The target was a Dabb family protein from Undibacterium.

Target sequence: MLGHIAAFSHHVLFCLKRPDSSEDRAQLLAALHALAQIEVVRGMHISLPAAPGHDPVVDRNYDLSLLLFFDSIEDEKTYQSHALHQKFIQENAALLGSVRVFDSFSQNSN

Starting binder sequence: MEEIVEARLNQLARKIEEYPGDASKDANYILFQLYIRYHRAKDDGDEEELRELEEELEEVLRELDEEIEEERRRSQ

The two are predicted to dock like this:
């Protein structure tokens, strides 16, 4: 059971500008892993769309997913302004066609 | 227009790094979206979007400056 992981989650779905470029995908993937160095990040899950099955309710319209967990929304804001996050934006934004962001408060009971 | 928009994006990024309080954290979320829009507009030659970006960046920079000053007053 993962019901008590963290108070706040930040979930980003990345669409590459060039989704057929394995080089761009590899660059973005490596850059996402580097964000783990930011101290306020309590948990990190980096993933690709799941391949098996076809279910119309499953949204596969993205190239990479970053799911981050924080102790508070204030910690997520600290992450956003961190120098490593600024570096990520400056070096990798040119690879991206779009992003979708889902920020959420945990509703899990303790 | 590309040069103007890029310069303002860099200005916003520098200001966020120099003033890493609560005011600048909100602005950084917008900065990421603006970089993505900028690179898309540049690649597409979308001059109208570049003008919209420049105007939006001026407003974000102004709002950030006001929020930073407001935070300083509350901390005194």
């Amino acid at each position: 059971m993962l019901g008590h992981i963290a108070a706040f989650s930040h979930h980003v779905l990345f669409c590459l500008k060039r989704p057929d470029s394995s080089e761009d995908r590899a660059q973005l993937l490596a850059a996402l892993h580097a964000l783990a160095q930011i101290e306020v990040v309590r948990g990190m899950h980096i993933s690709l769309p799941a391949a098996p099955g076809h279910d119309p309710v499953v949204d596969r319209n993205y190239d990479l997913s970053l799911l981050l967990f924080f102790d508070s929304i204030e910690d997520e804001k600290t992450y956003q302004s961190h120098a490593l996050h600024q570096k990520f934006i400056q070096e990798n934004a040119a690879l991206l066609g779009s992003v979708r962001v889902f920020d959420s408060f945990s509703q899990n009971s303790n | 227009m590309e040069e103007i928009v890029e310069a303002r994006l860099n200005q916003l990024a520098r200001k966020i790094e120099e003033y890493p309080g609560d005011a600048s954290k909100d602005a950084n979320y917008i900065l990421f979206q603006l970089y993505i829009r900028y690179h898309r507009a540049k690649d597409d030659g979308d001059e109208e979007e570049l003008r919209e970006l420049e105007e939006e960046l001026e407003e974000v920079l102004r709002e950030l400056d006001e929020e930073i000053e407001e935070e300083r007053r509350r901390s005194q």

All structures and binding outcomes described here were computed, and none was measured.

## Trial 1: Y29K

The edit Y29K replaced a tyrosine in the binder's second helix that lay against the target's Gln80. It left predicted affinity about as it was, and was not kept. Lys29 formed a salt bridge with the target's Asp103, which probably offset the lost packing.

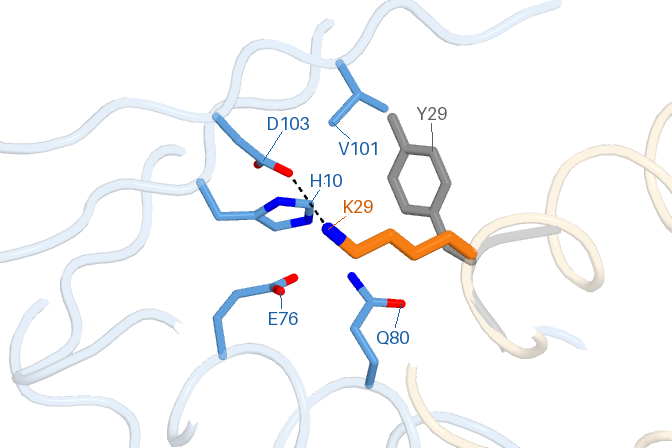
Y29K with target His10, Glu76, Gln80 and Asp103, showing the old side chain in gray, the new one in orange and target residues in blue. Only one of the repeated predictions is pictured each time, with dashes for its possible hydrogen bonds; only those that persist from model to model count as bonds in the text.

## Trial 2: N28S

N28S shortened binder Asn28, which hydrogen-bonded to target Gln80, His85 and Gln86. Against the parent sequence, the variant won on predicted affinity by a wide margin and became the new parent.

Ser28 kept the bonds to Gln80 and Gln86 but not to His85. Elsewhere, the binder's Ile16 backbone bonded to target Ser81, its Asp22 paired with Lys77, and its Lys25 reached Ile73. The smaller side chain may have let the binder settle more closely.

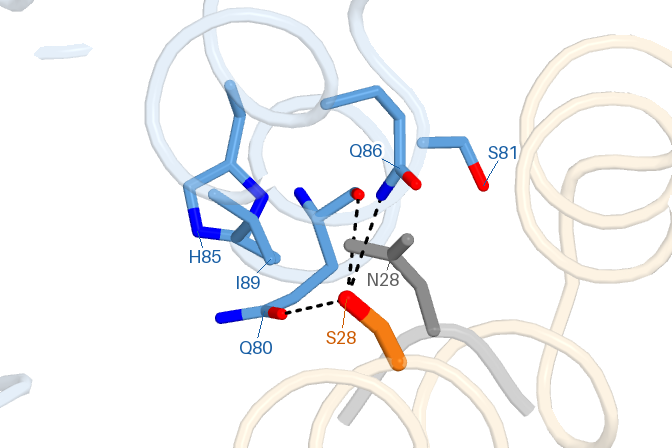
N28S with target Gln80, His85 and Gln86.

## Trial 3: Y29K with Ser28

Y29K was tried again in the new parent, where binder Tyr29 packed against target His10 and Gln80 and hydrogen-bonded to Glu76 and Asp103. Predicted binding went down sharply.

Lys29 touched Gln80 and paired with Asp103 but missed His10 and Glu76, and binder Ile16 and Lys25 also lost contacts. The same edit probably cost more now because the tyrosine had more partners to lose.

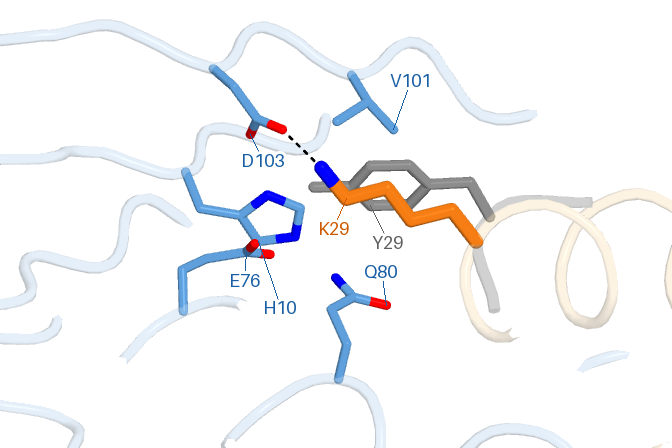
Y29K with target His10, Glu76, Gln80 and Asp103.

## Trial 4: E17L, Y29E and D43E

Besides Tyr29, these edits replaced binder Glu17, which rested on target Ala83, and binder Asp43, which paired with target Lys17. The predicted consequence was greatly weakened binding.

Leu17 reached Ala83 and Gln86, and Glu43 paired with Lys17 and Arg18. Glu29, however, brought negative charge close to Asp103. That repulsion and the missing ring were plausible causes, although the edits were not separated here.

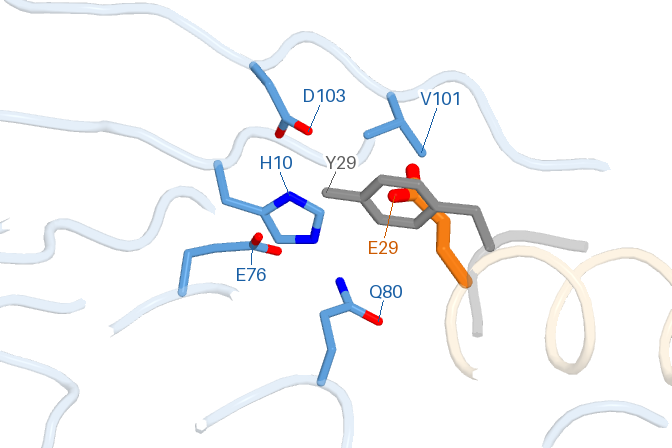
Y29E with target His10, Glu76, Gln80 and Asp103.

## Trial 5: I16V, E17D and D22W

Binder Ile16 touched target Ser81 and Gln86, Glu17 touched Ala83, and Asp22 paired with Lys77 while lying near the like-charged Glu74. With I16V, E17D and D22W together, predicted binding was much weaker than the parent's. No reliable bound arrangement emerged, so contacts could not identify the cause.

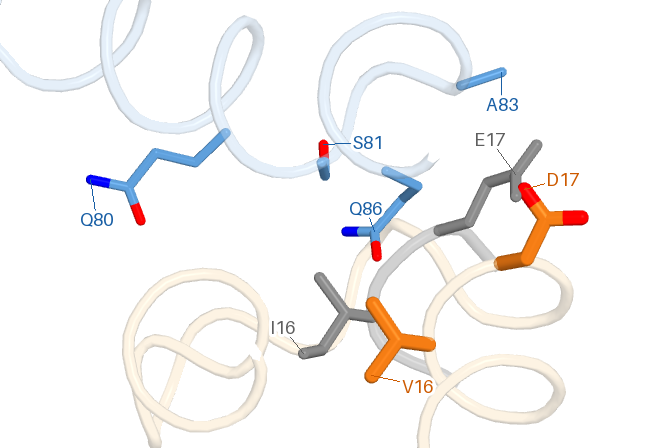
I16V and E17D with target Ser81, Ala83 and Gln86.

## Trial 6: I68V

I68V removed a methyl group from Ile68, a residue in the binder's third helix with no lasting target contact. The edit weakened predicted affinity. Val68 made no steady contact either, leaving the loss unexplained by the interface. Poorer packing within the binder was one possibility.

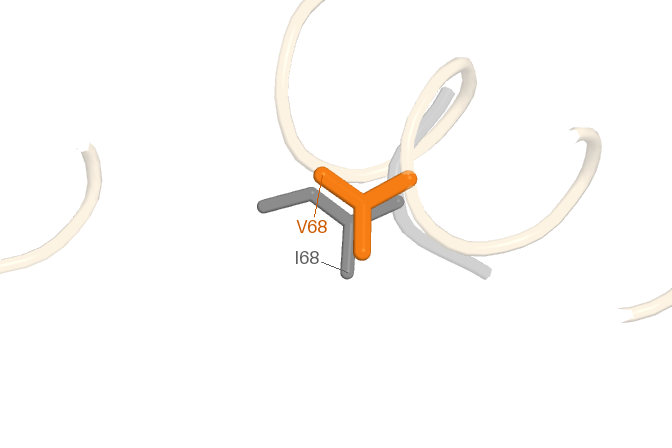
I68V, with no target residue near enough to be drawn.

## Trial 7: E17D

E17D alone shortened the binder glutamate that rested on target Ala83. The variant lost heavily to the parent on predicted affinity, and its placement on the target was uncertain.

Aspartate has less reach than glutamate and favors helices less, and either could have mattered. This edit alone could have accounted for the loss in trial 5.

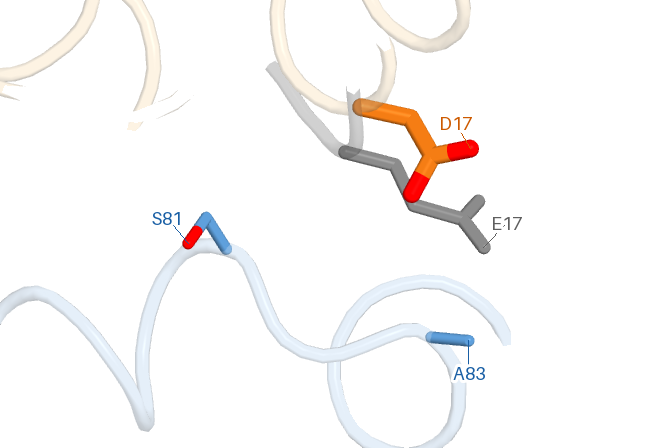
E17D with target Ser81 and Ala83.

## Trial 8: P20F, K25F and F32L

Three binder residues were changed by P20F, K25F and F32L. Pro20 grazed target Ser81, Lys25 packed on Ile73 and Lys77 and paired with Glu76 and Asp103, and Phe32 lay against Phe14, Ile89, Leu96 and Val99. Predicted binding fell steeply.

Phe20 made only glancing contact, Phe25 kept only Lys77, and Leu32 lost Phe14 and Leu96. Both the missing salt bridges and the less completely filled hydrophobic patch may have contributed.

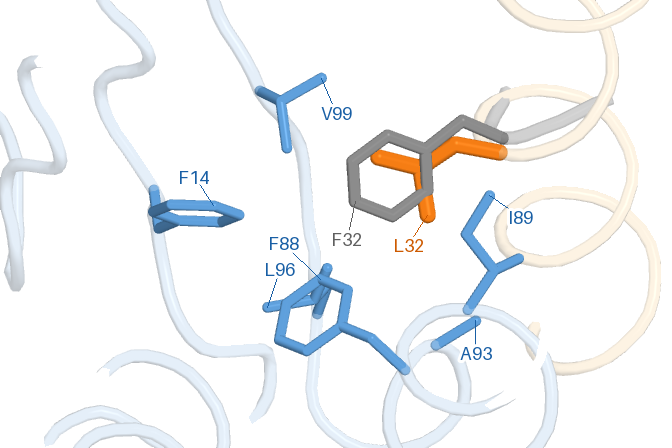
F32L with target Phe14, Ile89, Leu96 and Val99.

## Trial 9: Y29E

Y29E by itself removed the binder ring that engaged target His10, Glu76, Gln80 and Asp103. The consequence was much weaker modelled binding.

Glu29 lost the packing and sat near two acidic residues, Glu76 and Asp103, where repulsion was likely. Since lysine had also fared badly in this parent, loss of the tyrosine itself probably mattered as well as charge.

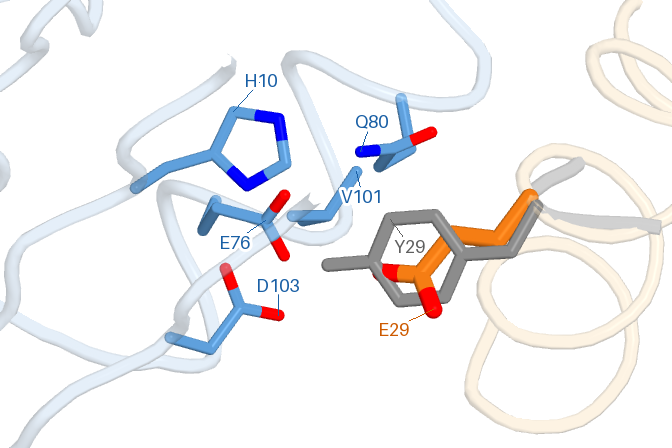
Y29E with target His10, Glu76, Gln80 and Asp103.

## Trial 10: K25Y

K25Y replaced the binder lysine that packed on target Ile73 and Lys77 and paired with Glu76 and Asp103. Variant and parent were roughly equivalent in predicted binding, and the parent was retained.

Tyr25 hydrogen-bonded to Glu76 and packed against Glu76, Lys77 and Gln80. These contacts apparently compensated for the lost salt bridges and two hydrogen bonds lost elsewhere.

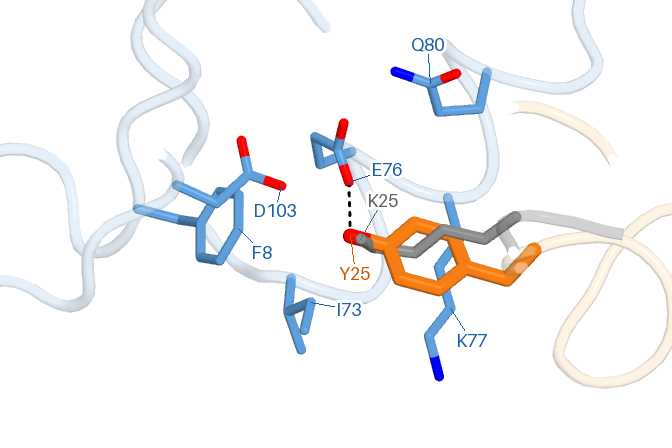
K25Y with target Ile73, Glu76, Lys77, Gln80 and Asp103.

## Trial 11: Y29M, F32M and H39W

These edits replaced binder Tyr29 at the target's acidic pair, Phe32 on its hydrophobic patch, and His39, which lay over its Ala93 and Ala94. Together they greatly weakened predicted affinity.

Met29 touched Gln80 and Val101 but made no hydrogen bonds. Met32 touched only Phe88 and Ile89, while Trp39 still covered both alanines. The lost rings at 29 and 32 were the likelier causes, though neither edit was isolated.

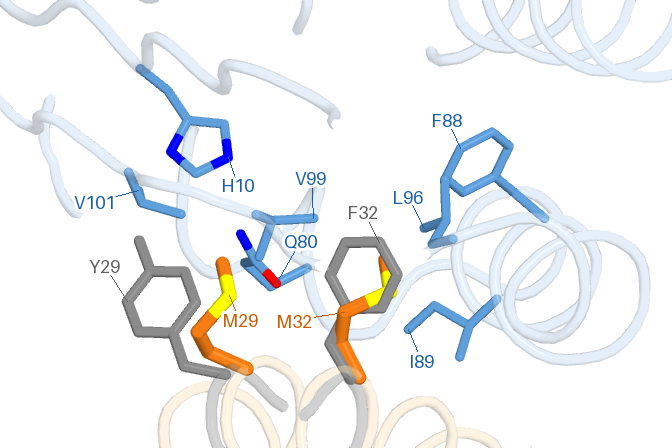
F32M and Y29M with target His10, Gln80, Phe88, Ile89 and Val101.

## Trial 12: E17M

E17M put an uncharged side chain in place of binder Glu17, next to target Ala83. The variant beat the parent on predicted affinity and replaced it.

Met17 packed on both Ala83 and Gln86, and binder Asp22 no longer lay close to target Glu74. A long, nonpolar side chain probably suited the alanine's methyl group better than an acidic one. Leucine had reached the same residues in trial 4, where Y29E could have masked any benefit.

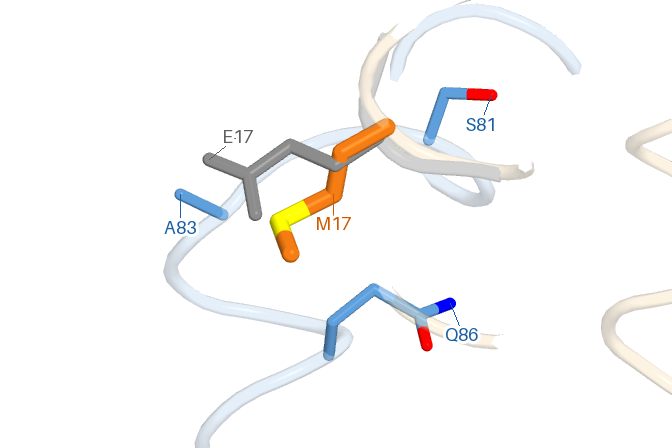
E17M with target Ser81, Ala83 and Gln86.

## Trial 13: N10K, A13S and K25R

N10K and A13S changed binder residues that only brushed the target, Asn10 at Gln90 and Ala13 at Gln86 and Gln90. K25R replaced the lysine paired with target Glu76 and Asp103. Predicted binding went up, and all three edits were carried forward.

Lys10 remained peripheral, Ser13 hydrogen-bonded to Gln86, and Arg25 kept the lysine's contacts. The new bond or arginine's broader charged group may have helped, but no single edit could be credited.

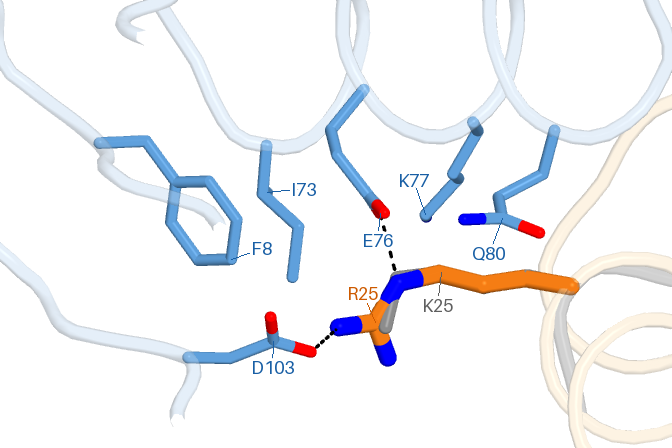
K25R with target Ile73, Glu76, Lys77 and Asp103.

## Trial 14: D43E

D43E lengthened the binder aspartate paired with target Lys17. Predicted binding was essentially preserved, and the edit was not adopted. Glu43 kept the salt bridge and added packing against the lysine, suggesting that this flexible partner accommodated either acid.

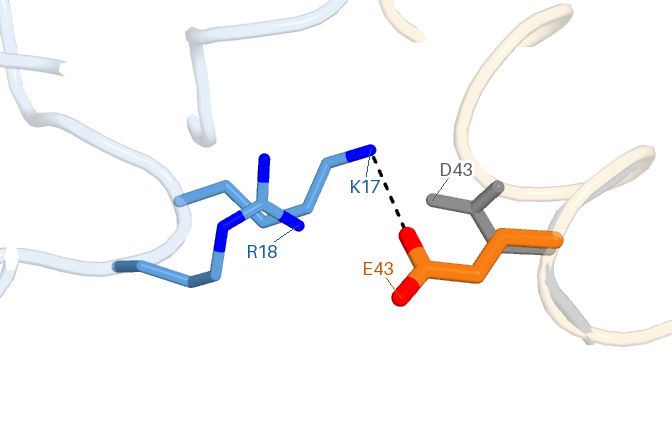
D43E with target Lys17 and Arg18.

## Trial 15: P20S

P20S replaced the binder's loop proline, which now packed on target Ser81. Predicted binding was comparable to the parent's, so proline stayed. Ser20 only skimmed Lys77, Thr78 and Ser81, but the backbone of binder Tyr19 gained a hydrogen bond to Ser81, perhaps balancing the exchange.

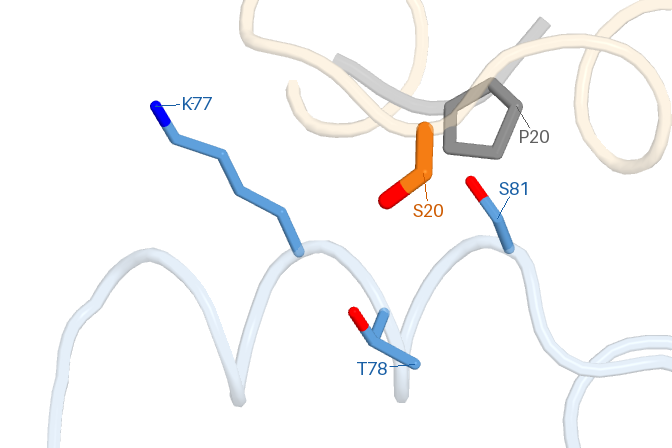
P20S with target Lys77, Thr78 and Ser81.

## Trial 16: M17R, F32M and H39L

These edits replaced binder Met17 on target Ala83 and Gln86, Phe32 on the hydrophobic patch, and His39 on Ala93 and Ala94. They greatly reduced predicted affinity.

Arg17 and Leu39 kept their predecessors' partners, but Met32 retained only Ile89, and binder Ile36 lost target Val99. Poorer coverage of the patch was a likely cause, although the other edits could also have contributed.

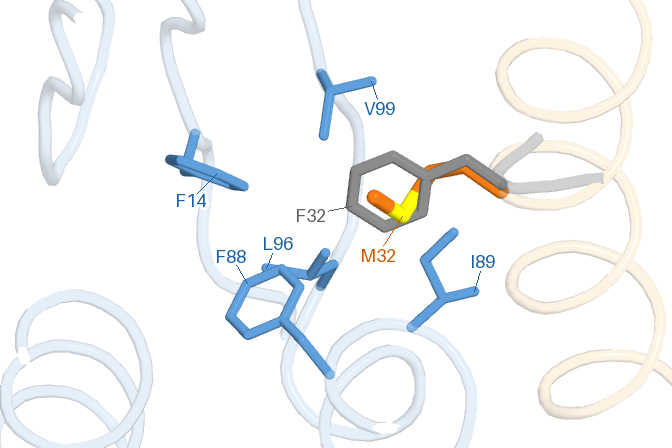
F32M with target Phe14, Ile89, Leu96 and Val99.

## The resulting design

The best design came from trial 13 and carried N10K, A13S, E17M, K25R and N28S. It was predicted to bind far better than the starting sequence, with a confidently modelled interface.

Final binder sequence: MEEIVEARLKQLSRKIMEYPGDASRDASYILFQLYIRYHRAKDDGDEEELRELEEELEEVLRELDEEIEEERRRSQ

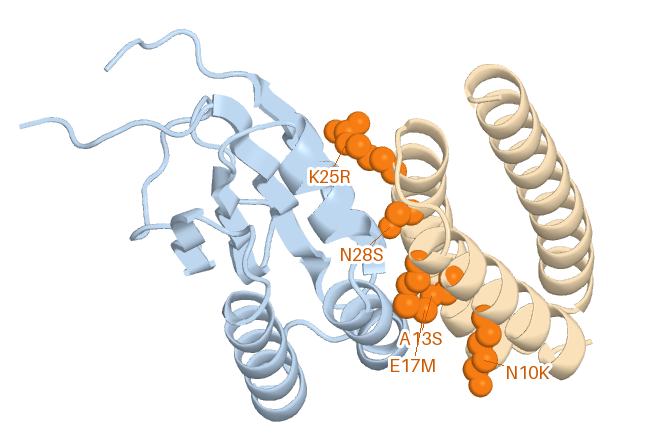
The whole final complex, with the target in pale blue, the binder in pale orange and the side chains that differ from the start as orange spheres.

## What the predictions favored

The binder's second helix carried most of the interface. The predictions favored a small polar serine at 28, beside target Gln80 and Gln86. With it, they favored tyrosine at 29, to pack against His10 and Gln80 and hydrogen-bond to Glu76 and Asp103. Position 25 suited a basic side chain facing the same acids, although tyrosine did about as well as lysine.

Binder Phe32 and Ile36 covered the target's hydrophobic patch, with Tyr35 and His39 extending the packing to Ala93 and Ala94. Binder Arg40 bonded to the backbone of target Gly97, Asp22 paired with Lys77, and either acid at 43 served Lys17. On the binder's first helix, methionine was favored at 17 over Ala83 and Gln86, flanked by Ile16 on Ser81 and Ser13 on Gln86.

The predictions argued against aspartate at 17, lysine or glutamate at 29 once Ser28 was present, and valine at 68, even though that position lay outside the interface. Every variant lacking Phe32 also fared far worse, though always alongside other edits.